Scientist: The target is a bacterial C_GCAxxG_C_C family protein: MSDQARRARELFREGFSCSQAVFTPYAVEAGLPPETALKLSQVLGGGMSHLGLTCGAVTGALLVLSLNFGRTRAEDKAAKELTYALAGKFVQRFTEKFGSINCSDLIGCSLKTPQGLALATEHDLFQKFCTGYVEEACRLLDEIIKEGRGKQ

The starting minibinder is: GEEEIEFFRELFVRRAKIRIKRLFIRVDKNGLEGFTKDIVELFVKYVIKFVKALKNGEIDVDEFFEILEEFDEEVEELREKIKENKEKKKQ

Here is the predicted structure of the unmutated complex.
């Protein structure tokens, strides 16, 4: 397990969201202040603010790819295309392993209802299930970042 | 209680649905229909295990998650077998 995956697991165990856990170690390595990285990614937890939409491990990983490869000039078509291609690879590989990128699918319950959220919290489902998603997201990121750097 | 039992039943169904459906899609996409029986057997095996774990209207939460972990492991094993046979079929 890479250093970044270990750091992500530690953040997740501390109680940060899966998006914060995945994004922050890579963001800090890239020079962002830790507080800024945590704030930027926080709302993406619980499948975008507990709406059960896209998994925070996935959205956190997409932020990492944007940070490493994203364009900063509107006319930079090469950076735009590379970043979208790498994001596509991430989503494809994550979906191939787990069957979905949707938080409610990956956990197995609706987080939109008070009862679903209460029972998920009572049984610690985020820690039980999402630790694995966080770890795999980091593993995929390490592979895909290496691939992307080989194409620059 | 009954609410908690229904919660865990739905949890298994939702998780199994996306994982089993993905295996069927991979088999169909790659023309590996020989694995269809293996996927069905895996699903039935775990439906039976979950039904037994819930049979008395009470749930042993530790047992439920142990069975779920076994399910996830067997799904991953079958996924790897299908992946290996995709490579053989292309030869």
């Amino acid at each position: 397990m890479s250093d970044q995956a270990r750091r992500a697991r530690e953040l997740f165990r501390e109680g940060f969201s899966c998006s914060q856990a995945v994004f922050t170690p890579y963001a800090v390595e890239a020079g962002l202040p830790p507080e800024t990285a945590l704030k930027l990614s926080q709302v993406l937890g619980g499948g975008m603010s507990h709406l059960g939409l896209t998994c925070g491990a996935v959205t956190g990983a997409l932020l990492v790819l944007s940070l490493n490869f994203g364009r900063t000039r509107a006319e930079d078509k090469a950076a735009k295309e590379l970043t979208y291609a790498l994001a596509g690879k991430f989503v494809q590989r994550f979906t191939e392993k787990f069957g979905s990128i949707n938080c409610s699918d990956l956990i197995g319950c609706s987080l939109k209802t008070p009862q679903g959220l209460a029972l998920a919290t009572e049984h610690d489902l985020f820690q039980k299930f999402c630790t694995g998603y966080v770890e795999e997201a980091c593993r995929l990121l390490d592979e895909i970042i290496k691939e992307g750097r080989g194409k620059q | 209680g009954e609410e908690e039992i229904e919660f865990f039943r739905e949890l298994f169904v939702r998780r199994a649905k996306i994982r089993i459906k993905r295996l069927f899609i991979r088999v169909d996409k790659n023309g590996l229909e020989g694995f269809t029986k293996d996927i069905v057997e895996l699903f039935v095996k775990y439906v039976i295990k979950f039904v037994k774990a819930l049979k008395n209207g009470e749930i042993d939460v530790d047992e439920f998650f142990e069975i779920l972990e076994e399910f996830d492991e067997e799904v991953e094993e079958l996924r790897e077998k299908i992946k290996e046979n995709k490579e053989k079929k292309k030869q």

Colleague: Every structure and binding outcome here comes from computation rather than experiment.

Scientist: The first candidate swaps the binder's Glu10 to Gln, Leu11 to Val, Ile18 to Thr and Val61 to Glu. Does binding rise?

Colleague: Yes, predicted binding rises, making this the parent for further swaps. On helix 3, Glu61 adds a hydrogen bond to the target's His123 and a salt bridge to its Lys128, which valine cannot offer. On helix 1, Val11 keeps the target's Gly108 and Phe129 but releases Leu125, Thr18 shifts from Asp105 to Gly99 and Ser100, and position 10 still only grazes Gly108. No single swap can claim the gain.

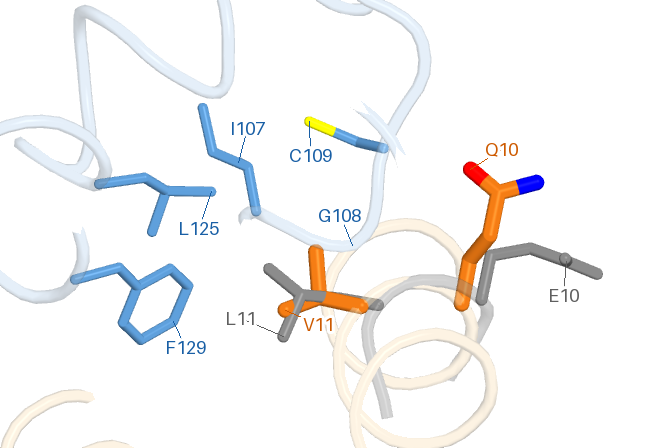
Leu11 to Val and Glu10 to Gln near Gly108, Leu125 and Phe129, with old side chains gray, new ones orange and target residues blue. Each close-up shows one of several predicted models, with close polar atoms joined by dashes; some don't hold up in repeat predictions, and the text doesn't count them.

Scientist: How does Arg22 to Tyr with Glu76 to Asp rank against the parent?

Colleague: Above it in the predictions, so both carry forward. Arg22, on helix 1, touched only the target's Gly99; tyrosine also covers Thr95 and Glu96, and that broader contact may help. Asp76, on helix 3, preserves the salt bridge to the target's Lys97, while Glu61 loses its bridge.

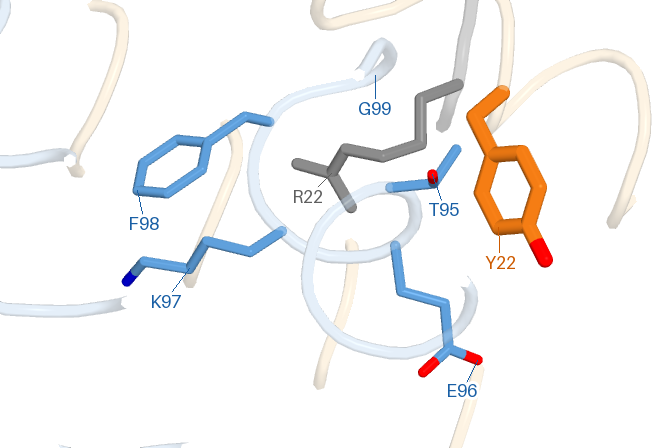
Arg22 to Tyr beside the target's Thr95, Glu96 and Gly99.

Scientist: Would skipping Phe7 to Tyr with Glu61 to Ile mean missing a better binder?

Colleague: No, predicted binding declines sharply, so the parent stays. Phe7, on helix 1, nestles among the target's Cys109, Leu119, Ala120, His123 and Leu125. Tyrosine hydrogen-bonds to the Gly116 backbone but loses Ala120 and His123, so a hydroxyl may fit this largely nonpolar patch poorly. Ile61 also forfeits the hydrogen bond to His123.

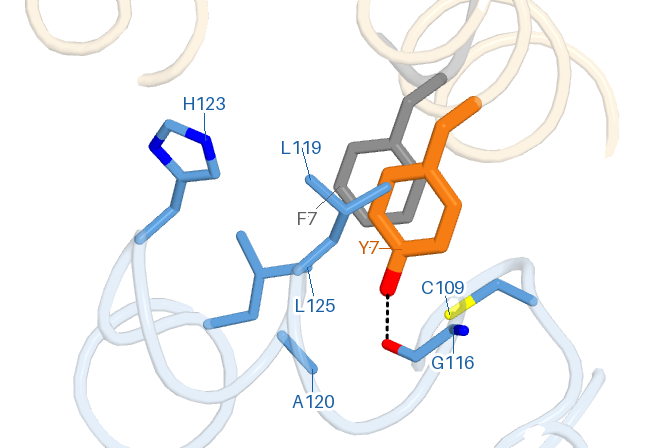
Phe7 to Tyr among the target's Cys109, Gly116, Leu119, Ala120, His123 and Leu125.

Scientist: Would you expect Glu4 to Arg with Arg19 to Ile to destabilise the complex?

Colleague: Yes, severely, according to the prediction. In the parent's helix 1, Glu4 hydrogen-bonds to the target's His123 and Arg19 rests against its Phe98. Arginine might seem a good match for the target's nearby Glu122, but this candidate has no reliable bound arrangement, leaving its contacts and the cause unknown.

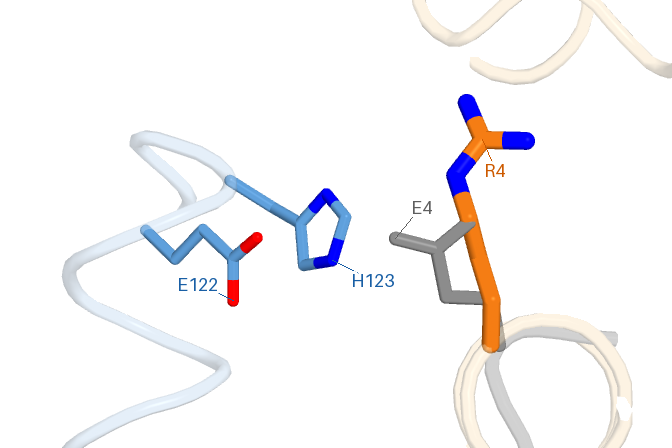
Glu4 to Arg near the target's Glu122 and His123.

Scientist: Up, down or flat for Gln10 to Met with Glu61 to Tyr?

Colleague: Flat, as modelled, so neither is kept. Met10 brushes the target's Gly108 just as glutamine did. Tyr61 leans on His123 without glutamate's hydrogen bond, suggesting that bond is dispensable if a suitable side chain maintains contact.

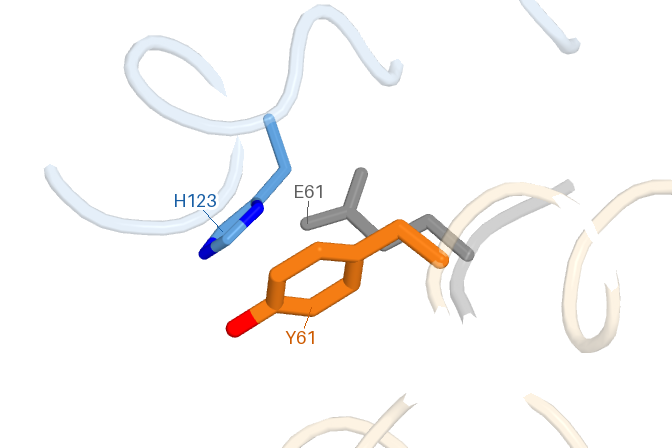
Glu61 to Tyr beside the target's His123.

Scientist: Does binding rise after Arg26 to Met and Val44 to Glu?

Colleague: Yes, it is predicted to, and this becomes the parent. Met26, on helix 1, gives up a salt bridge to the target's Glu96 and finds no lasting partner here. Position 44, on helix 2, stays clear of the target either way. The binder's Arg19 and Arg79 gain contact with the target's Tyr133 and Glu96, respectively, but other contacts vanish, so the gain has no clear explanation.

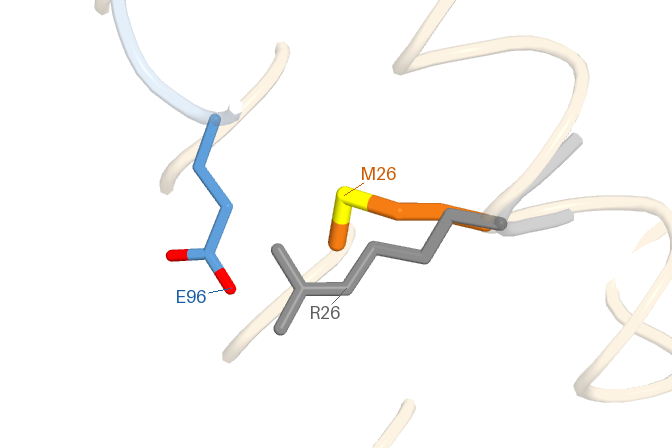
Arg26 to Met near the target's Glu96.

Scientist: Where does Arg14 to Gln with Arg79 to Phe rank?

Colleague: Far below the parent in predicted binding. On helix 1, Gln14 replaces a salt bridge to the target's Asp105 with a hydrogen bond and loses Ser104. On helix 3, Phe79 still lies against the target's Glu96 and Lys97 but cannot hydrogen-bond to their backbones as arginine did. Either loss could matter.

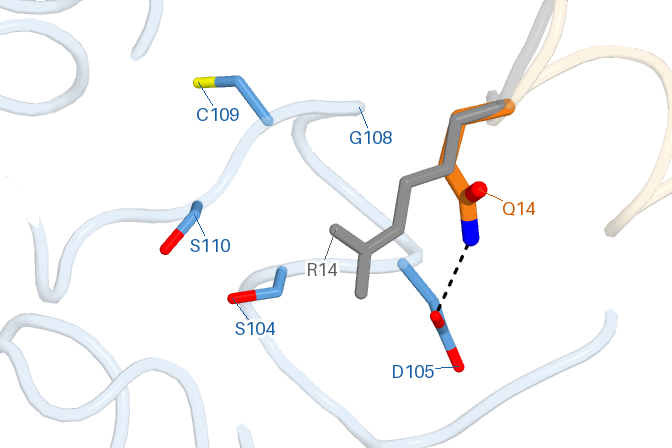
Arg14 to Gln near the target's Ser104, Asp105 and Gly108.

Scientist: Would I miss a better binder by dropping Ala53 to Val, Leu68 to Glu and Arg79 to Phe?

Colleague: No, predicted binding is about the same, and the parent stands. Position 53, on helix 2, remains off the interface, while Glu68, on helix 3, touches the target's Phe129 as leucine did. Phe79 sheds the backbone bonds but also a positive charge beside the target's Lys97, perhaps an even trade. That points to Gln14 in the previous decline.

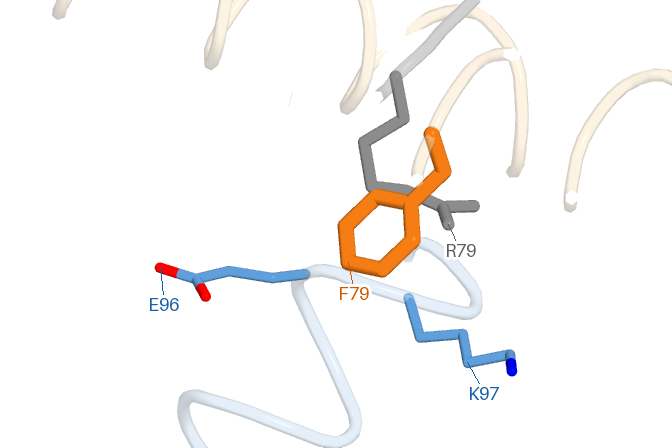
Arg79 to Phe against the target's Glu96 and Lys97.

Scientist: Should Phe8 to Gly with Glu61 to Ala destabilise the complex?

Colleague: Yes, the modelled complex is much weaker. Phe8, on helix 1, and Glu61 both touch the target's His123, and neither small replacement reaches it. Uncovering that histidine is a plausible cause, and glycine may also loosen the helix.

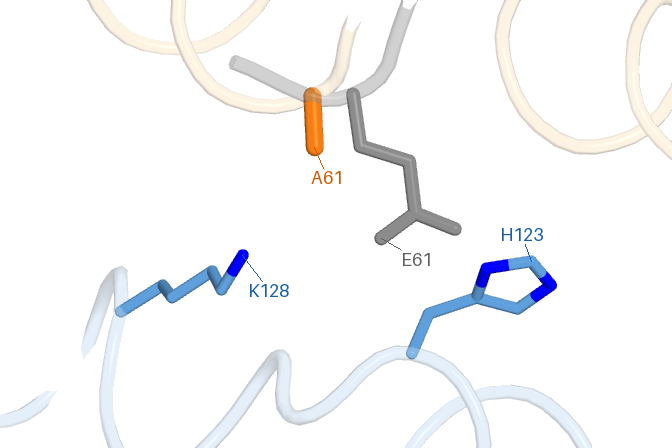
Glu61 to Ala near the target's His123 and Lys128.

Scientist: Up, down or flat for Tyr22 to Met, Leu68 to Glu and Arg79 to Phe?

Colleague: Up, by prediction, and all three enter the parent. Tyr22 had retained only the target's Glu96, whereas flexible methionine reaches Thr95, Glu96 and Gly99. Glu68 and Phe79 make the same contacts as before. Since that pair came out level alongside Val53, Met22 is the likeliest contributor.

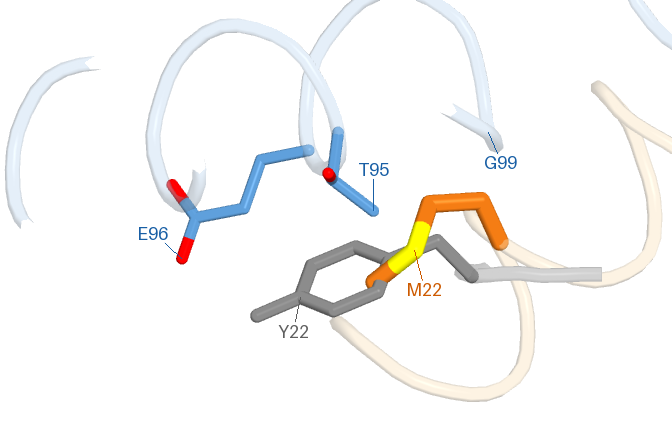
Tyr22 to Met against the target's Thr95, Glu96 and Gly99.

Scientist: Does binding rise with Glu4 to Asn, Gln10 to Leu, Arg14 to Thr and Thr18 to Tyr?

Colleague: No, predicted binding falls. Asn4 scarcely reaches the target's His123, Leu10 remains marginal, and Thr14 loses Ser104 and the Asp105 salt bridge. Tyr18 adds a hydrogen bond to Asp105, but apparently this doesn't offset the other changes.

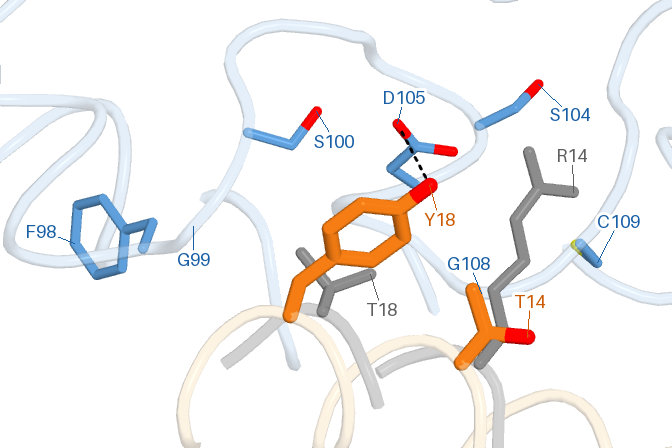
Arg14 to Thr and Thr18 to Tyr near the target's Gly99, Ser100, Ser104 and Asp105.

Scientist: How would you rank Arg14 to Gln, Arg15 to Met and Lys86 to Glu?

Colleague: Far below the parent, with no dependable complex predicted. The parent's Arg15, on helix 1, hydrogen-bonds to the target's Tyr133 and Leu106 backbone while lying along Ile107, Gly108 and Phe129. Methionine cannot donate those bonds. Gln14 removes the charge facing Asp105, and Glu86, on helix 3, puts an acid where lysine paired with the target's Glu96. Any of these could contribute.

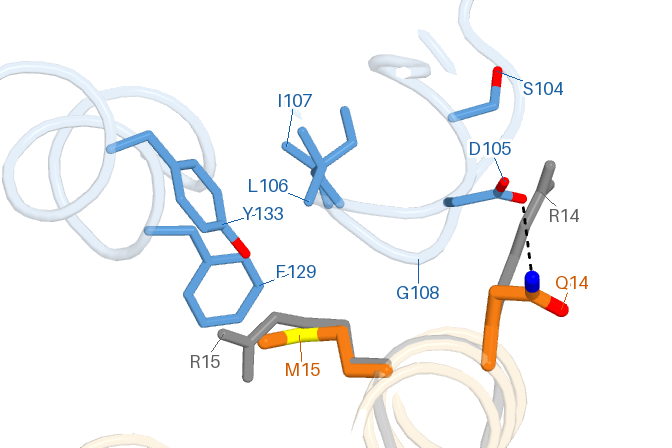
Arg15 to Met and Arg14 to Gln near the target's Asp105, Leu106, Phe129 and Tyr133.

Scientist: Would leaving out Val11 to Ile with Glu68 to Leu cost us a better binder?

Colleague: No, computed binding declines. Ile11 keeps the target's Phe129 but trades Gly108 for Leu125, while Leu68 touches Phe129 as glutamate did. The smaller valine may sit better against the Gly108 loop, though the swaps aren't separated.

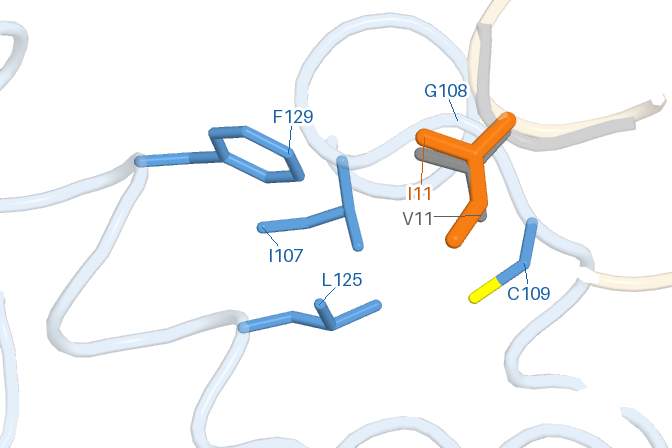
Val11 to Ile near the target's Gly108, Leu125 and Phe129.

Scientist: Would Val47 to Asp with Glu68 to Met destabilise the complex?

Colleague: No, predicted stability holds about steady, and the parent remains. Position 47, on helix 2, makes no lasting target contact either way, and Met68 still meets the target's Phe129. Position 68 seems tolerant, which casts more suspicion on Ile11.

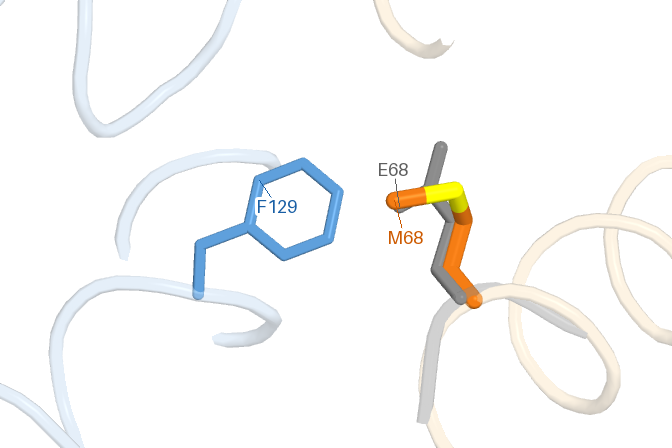
Glu68 to Met beside the target's Phe129.

Scientist: Up, down or flat for Phe8 to Ser with Phe79 to Trp?

Colleague: Down, in the model. Trp79 keeps phenylalanine's contacts with the target's Glu96 and Lys97, but Ser8 loses His123. The binder's Arg14 also lets go of Asp105, although Glu68 gains a salt bridge to the target's Lys128. As with glycine, shrinking position 8 may be the cost.

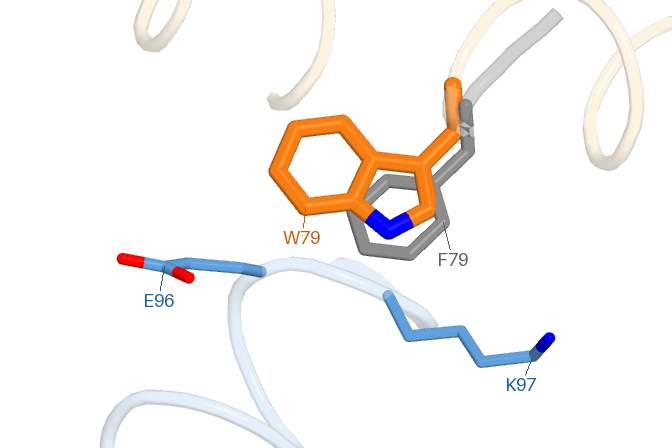
Phe79 to Trp against the target's Glu96 and Lys97.

Scientist: Does binding rise after Arg19 to Ser and Phe65 to Tyr?

Colleague: No, it is predicted to fall steeply. Ser19 loses arginine's contact with the target's Phe98 and its hydrogen bond to the Lys97 backbone. Tyr65, on helix 3, retains the target's Leu125, Lys128 and Phe129 and adds a hydrogen bond to the His123 backbone. Losing Arg19 looks the likelier cause, though the new hydroxyl may carry a burial penalty.

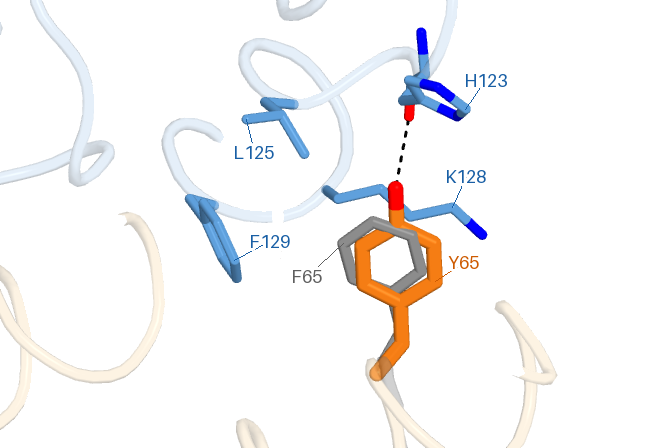
Phe65 to Tyr among the target's His123, Leu125, Lys128 and Phe129.

Scientist: Which design is best overall?

Colleague: The candidate that introduced Met22, Glu68 and Phe79. It has a confidently modelled interface and is predicted to bind far better than the start.

Its sequence is: GEEEIEFFRQVFVRRAKTRIKMLFIMVDKNGLEGFTKDIVELFEKYVIKFVKALKNGEIDEDEFFEIEEEFDEEVDELFEKIKENKEKKKQ

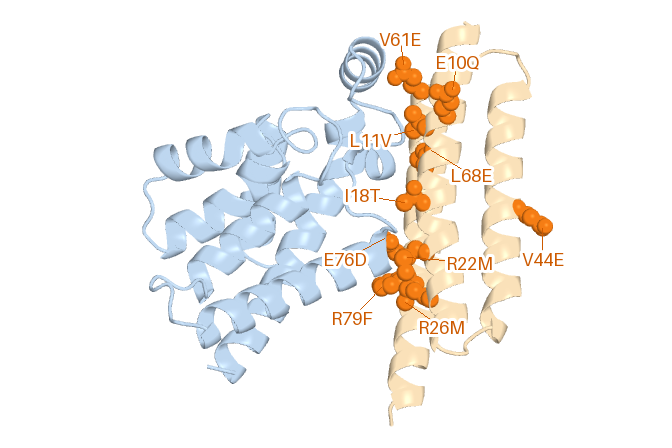
The final complex, with the target pale blue, the binder pale orange and side chains that differ from the start as orange spheres.

Scientist: What does this target want from a binder?

Colleague: The predictions favor a surface built from helices 1 and 3, though grouped swaps make each preference an inference. The binder's Phe7, Phe8 and Phe65 cover the target's patch around His123, Leu125 and Phe129, with Glu4 and Glu61 also meeting His123 and a compact Val11 against Gly108.

They favor arginines at binder positions 14, 15 and 19, for the salt bridge to Asp105 and hydrogen bonds to Tyr133 and exposed target backbone. Around the target's Glu96 and Lys97, they favor nonpolar contact from Met22 and Phe79, joined in the final model by Met26, with Lys86 supplying a salt bridge to Glu96. Binder positions 10 and 68 look permissive.

The predictions argue against replacing those arginines, shrinking position 8, enlarging position 11 or adding hydroxyls at 7 and 65, even when the swap brings a new hydrogen bond.